# Reshaping a minibinder against a staphylococcal fibrinogen-binding protein

The target was the fibrinogen-binding protein of Staphylococcus aureus.

Target sequence: SEGYGPREKKPVSINHNIVEYNDGTFKYQSRPKFNSTPKYIKFKHDYNILEFNDGTFEYGARPQFNKPAAKTDATIKKEQKLIQAQNLVREFEKTHTVSAHRKAQKAVNLVSFEYKVKKMVLQERIDNVLKQGLVK

Starting binder: QISRKEIQRALELIEKNLDAMEGNPPPGKVLESIALQILEALKAGDAEAFRYNLRRLRRFLEFIKRN

Computed backbone of the complex, before any changes:
């Protein structure tokens, strides 16, 4: 893993053509190429996944994983509603009809909040088709 | 200032990878967090935040592919 950054000297900021490196040293540069900070952990996500300020990710030294729980009947029914919404949005994207829109929107409205991000994606897909106009 | 093509590509990327990571909580939860920030930027019309978080998403996907 490359977590916590390599030991190499990396530019971290540029101010008036002066480059500061992650070891605290400075160097003049005739044309600044970037304005960045030293590599550090910006976010520690669940399961010891590290997100660094330069946008890279690494597992920490001891990643922890949860075993998925067995699905209940209620969970299966919620997943079925999600799948139905996905299918109806796909049909709306193919057809652009008023009828397909109504079916897709109704199905998306019934998707459980437990799938908030997926529900939001489906709604954006509907909205994107609406921007193109509908056919009767 | 976010084009319809950019939106469509981002939504496809998010949905495809959320589906692929179903049942895999560590990468799936991180993906959801980044995806939420992309979607919030879309609702706000904030193109800078949209492109920033889309770049985060792409870098995360490269991390998952490598590991």
């Amino acid at each position: 893993s490359e977590g916590y950054g390599p030991r190499e000297k990396k530019p971290v900021s540029i101010n008036h053509n002066i480059v500061e490196y992650n070891d605290g040293t400075f160097k003049y540069q005739s044309r600044p190429k970037f304005n960045s900070t030293p590599k550090y952990i910006k976010f520690k996500h669940d399961y010891n996944i590290l997100e660094f300020n330069d946008g890279t990710f690494e597992y920490g030294a001891r990643p922890q994983f949860n075993k998925p729980a067995a699905k209940t009947d209620a969970t299966i029914k919620k997943e079925q509603k999600l799948i139905q919404a996905q299918n109806l949005v796909r049909e709306f994207e193919k057809t652009h009809t008023v009828s397909a829109h109504r079916k897709a929107q109704k199905a998306v409205n019934l998707v459980s909040f437990e799938y908030k991000v997926k529900k939001m994606v489906l709604q954006e897909r509907i909205d994107n088709v609406l921007k193109q106009g509908l056919v009767k | 200032q976010i084009s319809r093509k950019e939106i469509q590509r981002a939504l496809e990327l998010i949905e495809k990878n959320l589906d692929a990571m179903e049942g895999n909580p560590p990468p799936g939860k991180v993906l959801e967090s980044i995806a939420l920030q992309i979607l919030e930027a879309l609702k706000a019309g904030d193109a800078e935040a949209f492109r920033y978080n889309l770049r985060r998403l792409r870098r995360f996907l490269e991390f998952i592919k490598r590991n």

All structures and binding effects here were computed, and only experiments could confirm them.

## The edge of the target's helical face

The first variant, L13I/E32A, ranked worse than the starting design. Binder position 13 had no stable contact with either side chain, and Ala32, like Glu32, only grazed target Val117. Yet the binder shifted, and its Leu18 and Glu22 both lost contact with target Lys118. The cost may therefore have been indirect, and could not be assigned to either mutation alone.

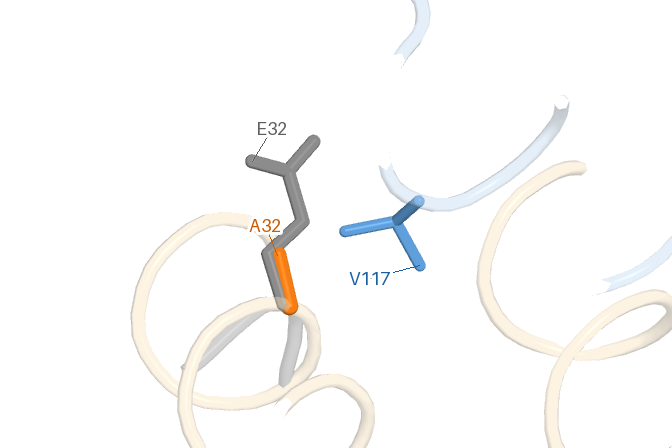
E32A beside target Val117, with the old binder laid onto the new pose; the old side chain is gray, the new one orange and target residues blue. These views use one predicted model apiece and draw its polar contacts as dashes; the text goes by what most predictions agree on, which may be fewer bonds.

## Helix 3 against the target's strands

Q8R/F60L ranked about level with the start. Binder Gln8 had brushed target Asn128, whereas Arg8 found no lasting partner. In helix 3, Phe60 had rested on target Ile49 and Phe57, and the smaller Leu60 reached only Phe57. Keeping that hydrophobic contact may have sufficed here.

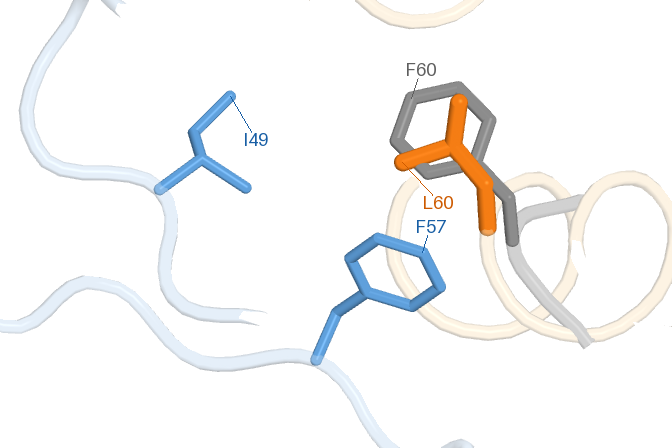
F60L with target Ile49 and Phe57.

R56F also left the ranking essentially unchanged. Binder Arg56 had lain against target Phe43 and formed a salt bridge, a pairing of opposite charges, with Glu51. The new ring instead met target His45, Glu51 and Phe57, so aromatic packing plausibly made up for the lost bridge. The starting design remained the running best.

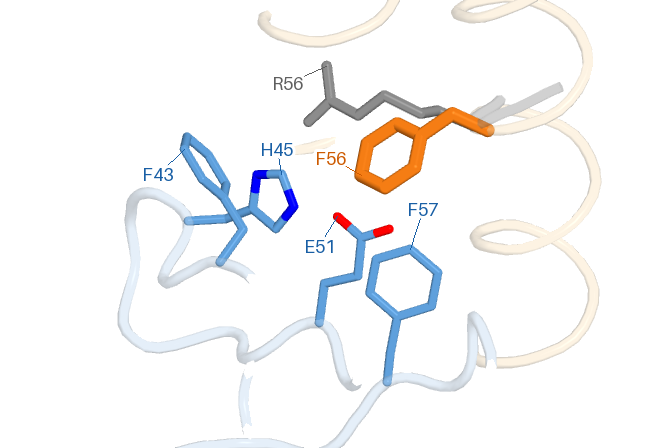
R56F among target Phe43, His45, Glu51 and Phe57.

## Helix 1 and the binder's hydrophobic contacts

E12D outperformed the start in silico and became the running best. The mutation shortened a helix 1 side chain by one methylene group while keeping its negative charge. Neither residue touched the target consistently in this comparison, so the contacts did not explain the gain.

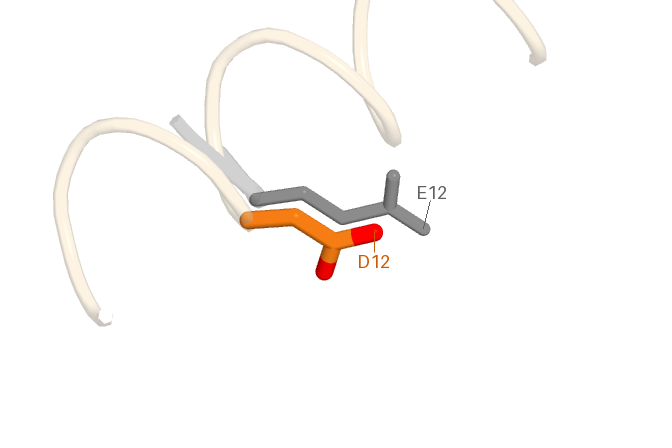
E12D, with no target residue close enough to be drawn.

Adding L18E/N53L made the binder far less likely to bind, by the model. No reliable arrangement of the complex emerged, leaving only the old contacts to interpret. Binder Leu18 had leaned on target Lys118, while Asn53 had no regular partner. Lysine's long hydrocarbon stem can suit a leucine, so an opposite charge need not be a better neighbor. Losing that packing was one possible cause, though N53L could have contributed.

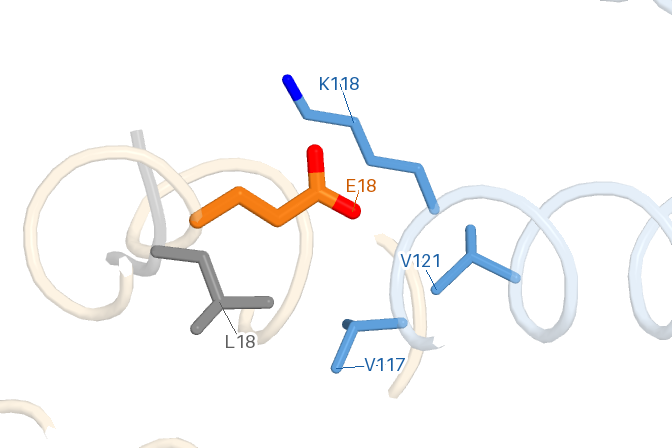
L18E near target Val117, Lys118 and Val121, with the old binder laid onto the new pose.

L39W/F63Y ranked far worse than the running best, and again the binder could not be placed with confidence. Leu39 in helix 2 had fitted against target Met120 and Val121, and Phe63 in helix 3 against target Phe57, Glu58 and Tyr59. Tryptophan may have been too bulky for the first patch, or tyrosine's hydroxyl poorly accommodated at the second. The pair could not separate these explanations, and neither mutation was kept.

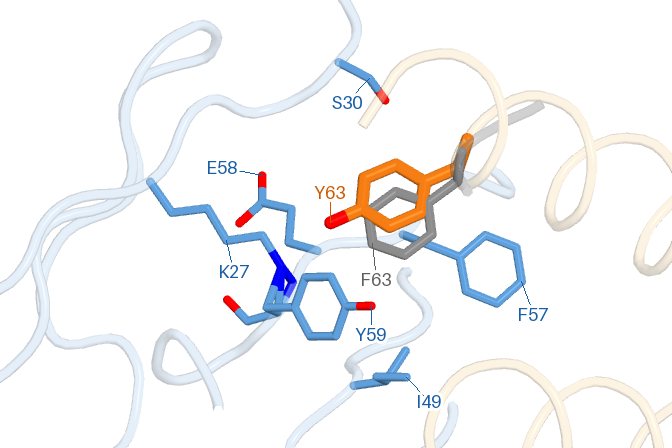
F63Y with target Lys27, Ser30, Ile49, Phe57, Glu58 and Tyr59.

## Around the target's Tyr47, Phe57 and Tyr59

With P26G/N67Q, the design ranked better, and both mutations joined E12D in the running best. Pro26, near the start of helix 2, had pressed against target Tyr47 and Phe65; Gly26 only skimmed these and Ile49. At the binder's C-terminus, the longer Gln67 settled onto target Tyr59, which Asn67 had scarcely reached. Either glutamine's reach or glycine's backbone freedom might have helped.

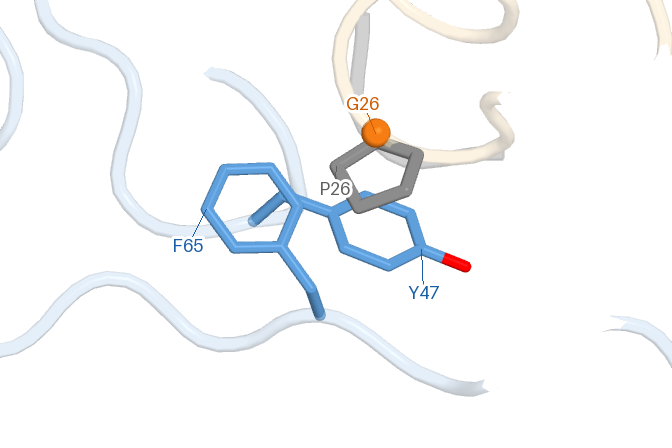
P26G beside target Tyr47 and Phe65.

R59N/F60L underperformed the new running best in silico. Binder Arg59 had hydrogen-bonded to the backbone of target Asp54 and lain over Gly55, whereas Asn59 bonded to the backbone of target Asn22. Leu60 retained the contact with target Phe57, but the binder's Leu11 lost target Val121. Since F60L had been tolerated in an earlier pair, the penalty may have depended on the combination.

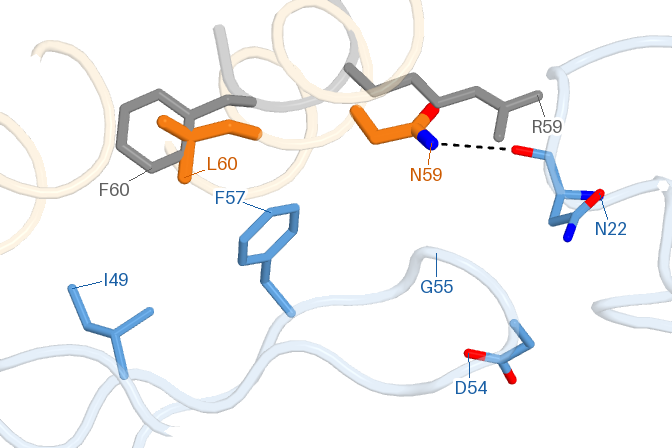
R59N/F60L with target Asn22, Ile49, Asp54, Gly55 and Phe57.

The single mutation P25K ranked worse. At the start of helix 2, Pro25 had made only glancing contact with target Tyr47 and Asn66. Lys25 packed against that tyrosine, but binder Lys29 ceased to do so. One lysine may simply have displaced the other, at the price of a proline whose rigid ring suits the beginning of a helix.

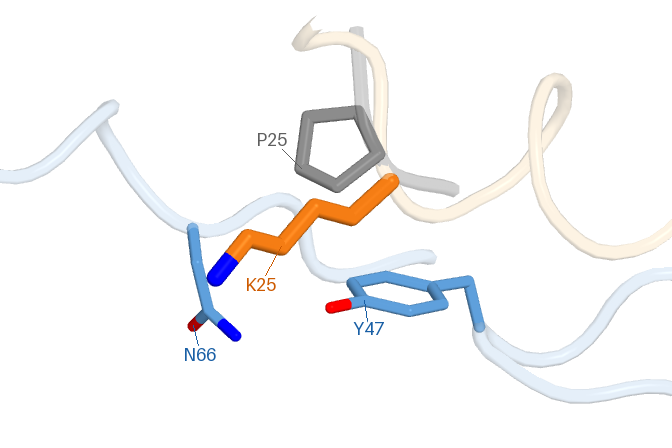
P25K near target Tyr47 and Asn66.

R59N/F63W was about as likely to bind as the running best, by the model, and was set aside. This time binder Asn59 stayed on target Gly55 and hydrogen-bonded to its backbone. Trp63 kept the old phenylalanine's partners, adding target Ile49 and a hydrogen bond to the backbone of target Phe57. Meanwhile binder Gln67 lost its packing on target Tyr59, perhaps offsetting those additions.

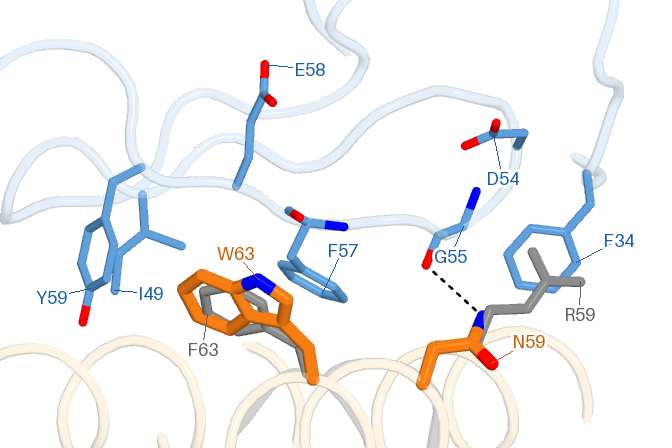
R59N/F63W with target Phe34, Ile49, Asp54, Gly55, Phe57, Glu58 and Tyr59.

F63W/I64V likewise brought no clear change in rank and was not retained. Binder Trp63 made the same extra contacts, while Val64 gave up Ile64's faint touch on target Tyr59. Together, the two variants suggested that this strand surface had room for tryptophan, although a larger footprint did not ensure a better prediction.

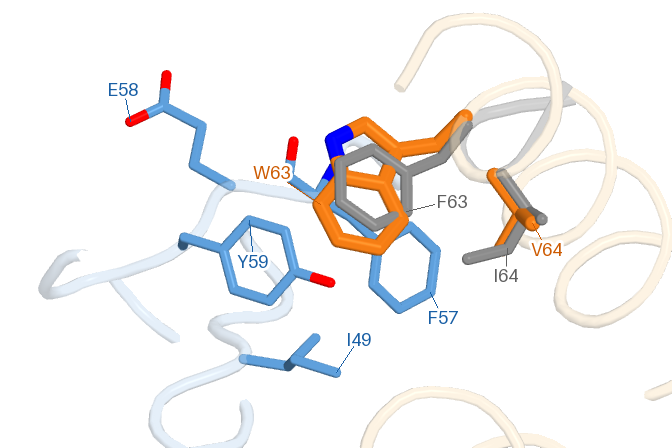
F63W/I64V with target Ile49, Phe57, Glu58 and Tyr59.

By the model, K29I/R56Q was less likely to bind. Binder position 29 moved from target Tyr47 to His16. Position 56 left target Phe43 and Glu51, exchanging its salt bridge for a hydrogen bond to target Glu20. The whole binder shifted, and its Val30 and Tyr52 lost their strand contacts. Lost charge at position 56 seemed an incomplete explanation, since phenylalanine had been tolerated there. Glutamine may have packed less well, or K29I may have driven the shift.

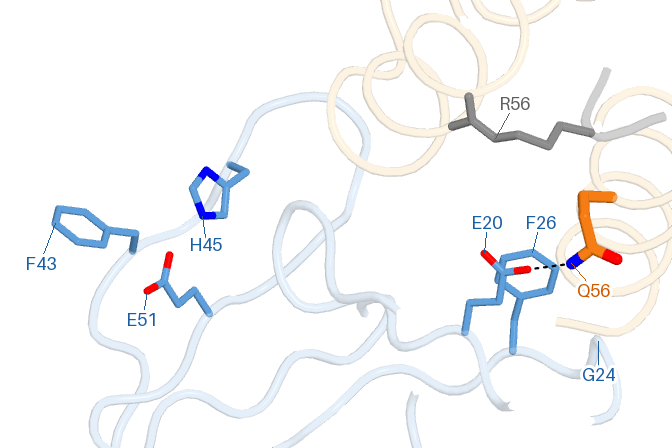
R56Q with target Glu20, Gly24, Phe26, Phe43, His45 and Glu51.

## Polar positions along helices 1 and 3

R4S/R59N ranked better and was carried into the running best. Like Arg4, binder Ser4 made a backbone hydrogen bond to target Asn128 and touched Gln132, but it added another hydrogen bond to Asn128. Binder Asn59 again bonded to the backbone of target Gly55, and binder Asp12 gained a salt bridge with target Arg90. Both of those contacts had also appeared with R59N/F63W without benefit, which hinted at a role for the small, polar serine, although no variant isolated it.

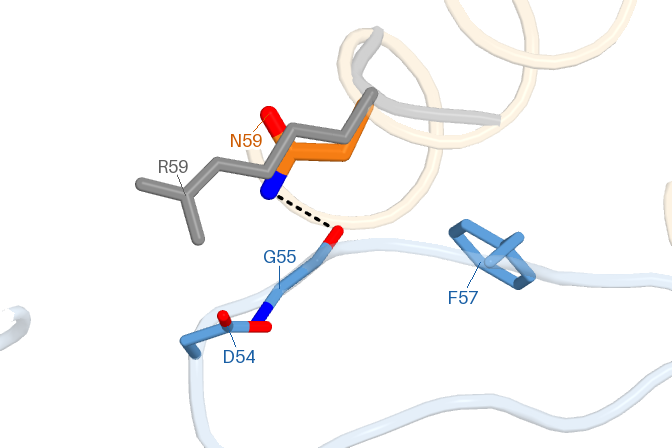
R59N beside target Asp54, Gly55 and Phe57.

D19E/L42I performed much like the running best in silico and was not adopted. Binder Asp19 had formed a salt bridge with target Lys118, whereas the longer Glu19 merely brushed target Gln86. Position 42 in helix 2 stayed marginal, grazing target Glu124 and now Lys131. Preserving a charge thus did not preserve its partner, but this bridge appeared dispensable here.

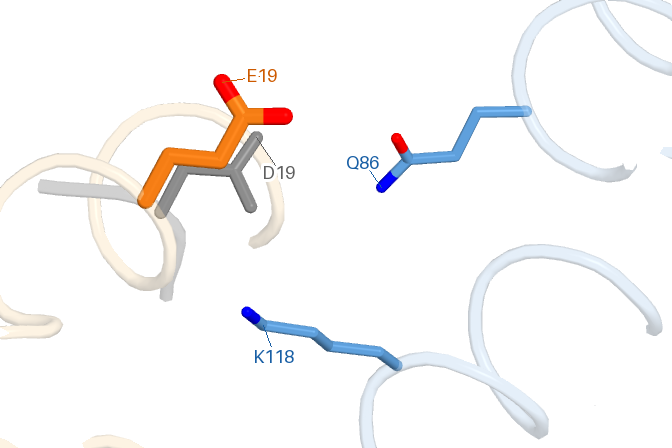
D19E with target Gln86 and Lys118.

D12E/F63N ranked about the same, leaving the running best in place. By now binder Asp12 bridged target Arg90 and Arg125, and Glu12 held neither. Binder Asn63 kept target Phe57 but lost Glu58 and Tyr59. New contacts elsewhere, including a backbone hydrogen bond between binder Gly23 and target Asn66, may have compensated.

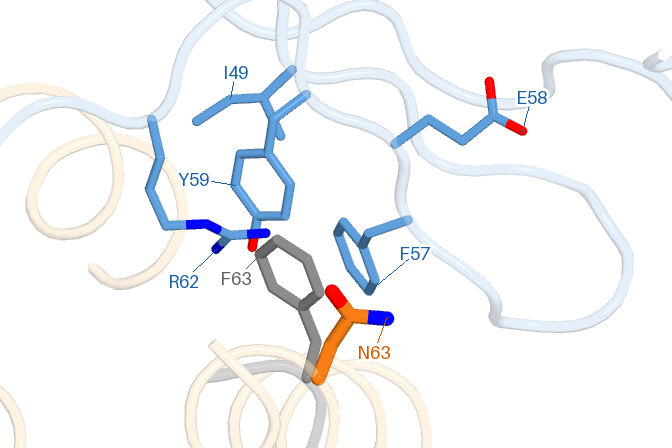
F63N with target Ile49, Phe57, Glu58, Tyr59 and Arg62.

## The whole interface

The overall best design carried R4S/E12D/P26G/R59N/N67Q. It ranked far better than the start, and its interface was predicted with moderate confidence.

Final binder: QISSKEIQRALDLIEKNLDAMEGNPGPGKVLESIALQILEALKAGDAEAFRYNLRRLRNFLEFIKRQ

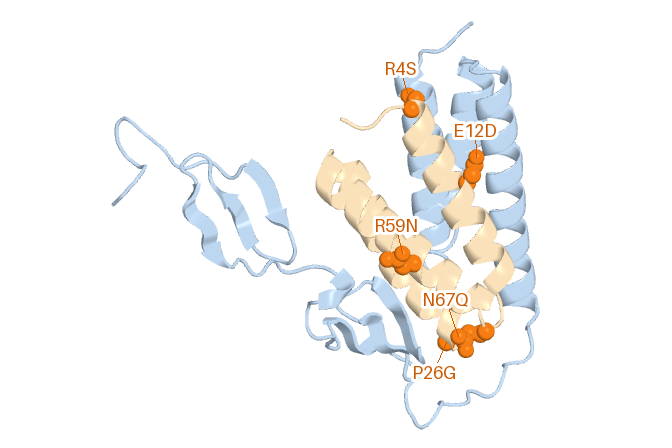
The final complex, with the target pale blue, the binder pale orange and side chains that differ from the start as orange spheres.

The predictions favored a binder that engaged both the target's helices and its strands. On the helical side, binder Leu11, Ile14, Leu18, Leu36 and Leu39 supplied aliphatic packing around target Lys118, Met120 and Val121. Acidic side chains at binder positions 12 and 15 met target Arg90 and Arg125, with aspartate preferred at 12 when tested alone. Binder Ser4 offered hydrogen bonds to target Asn128.

On the strands, the favored design placed hydrophobic Val30 against target His45 and Ile49, and Phe60 and Phe63 against target Phe57, although the latter two positions accepted substitutes in some pairs. Binder position 56 accommodated arginine or phenylalanine near target Glu51. Polar Asn59 and Gln67 met target Gly55 and Tyr59, respectively.

The predictions argued against lysine in place of binder Pro25, and against changes that shifted the whole binder. The largest losses came from pairs that put a charge at binder position 18, or tryptophan at 39 with tyrosine at 63. Keeping the leucine packing while adjusting the surrounding positions was the route the model favored.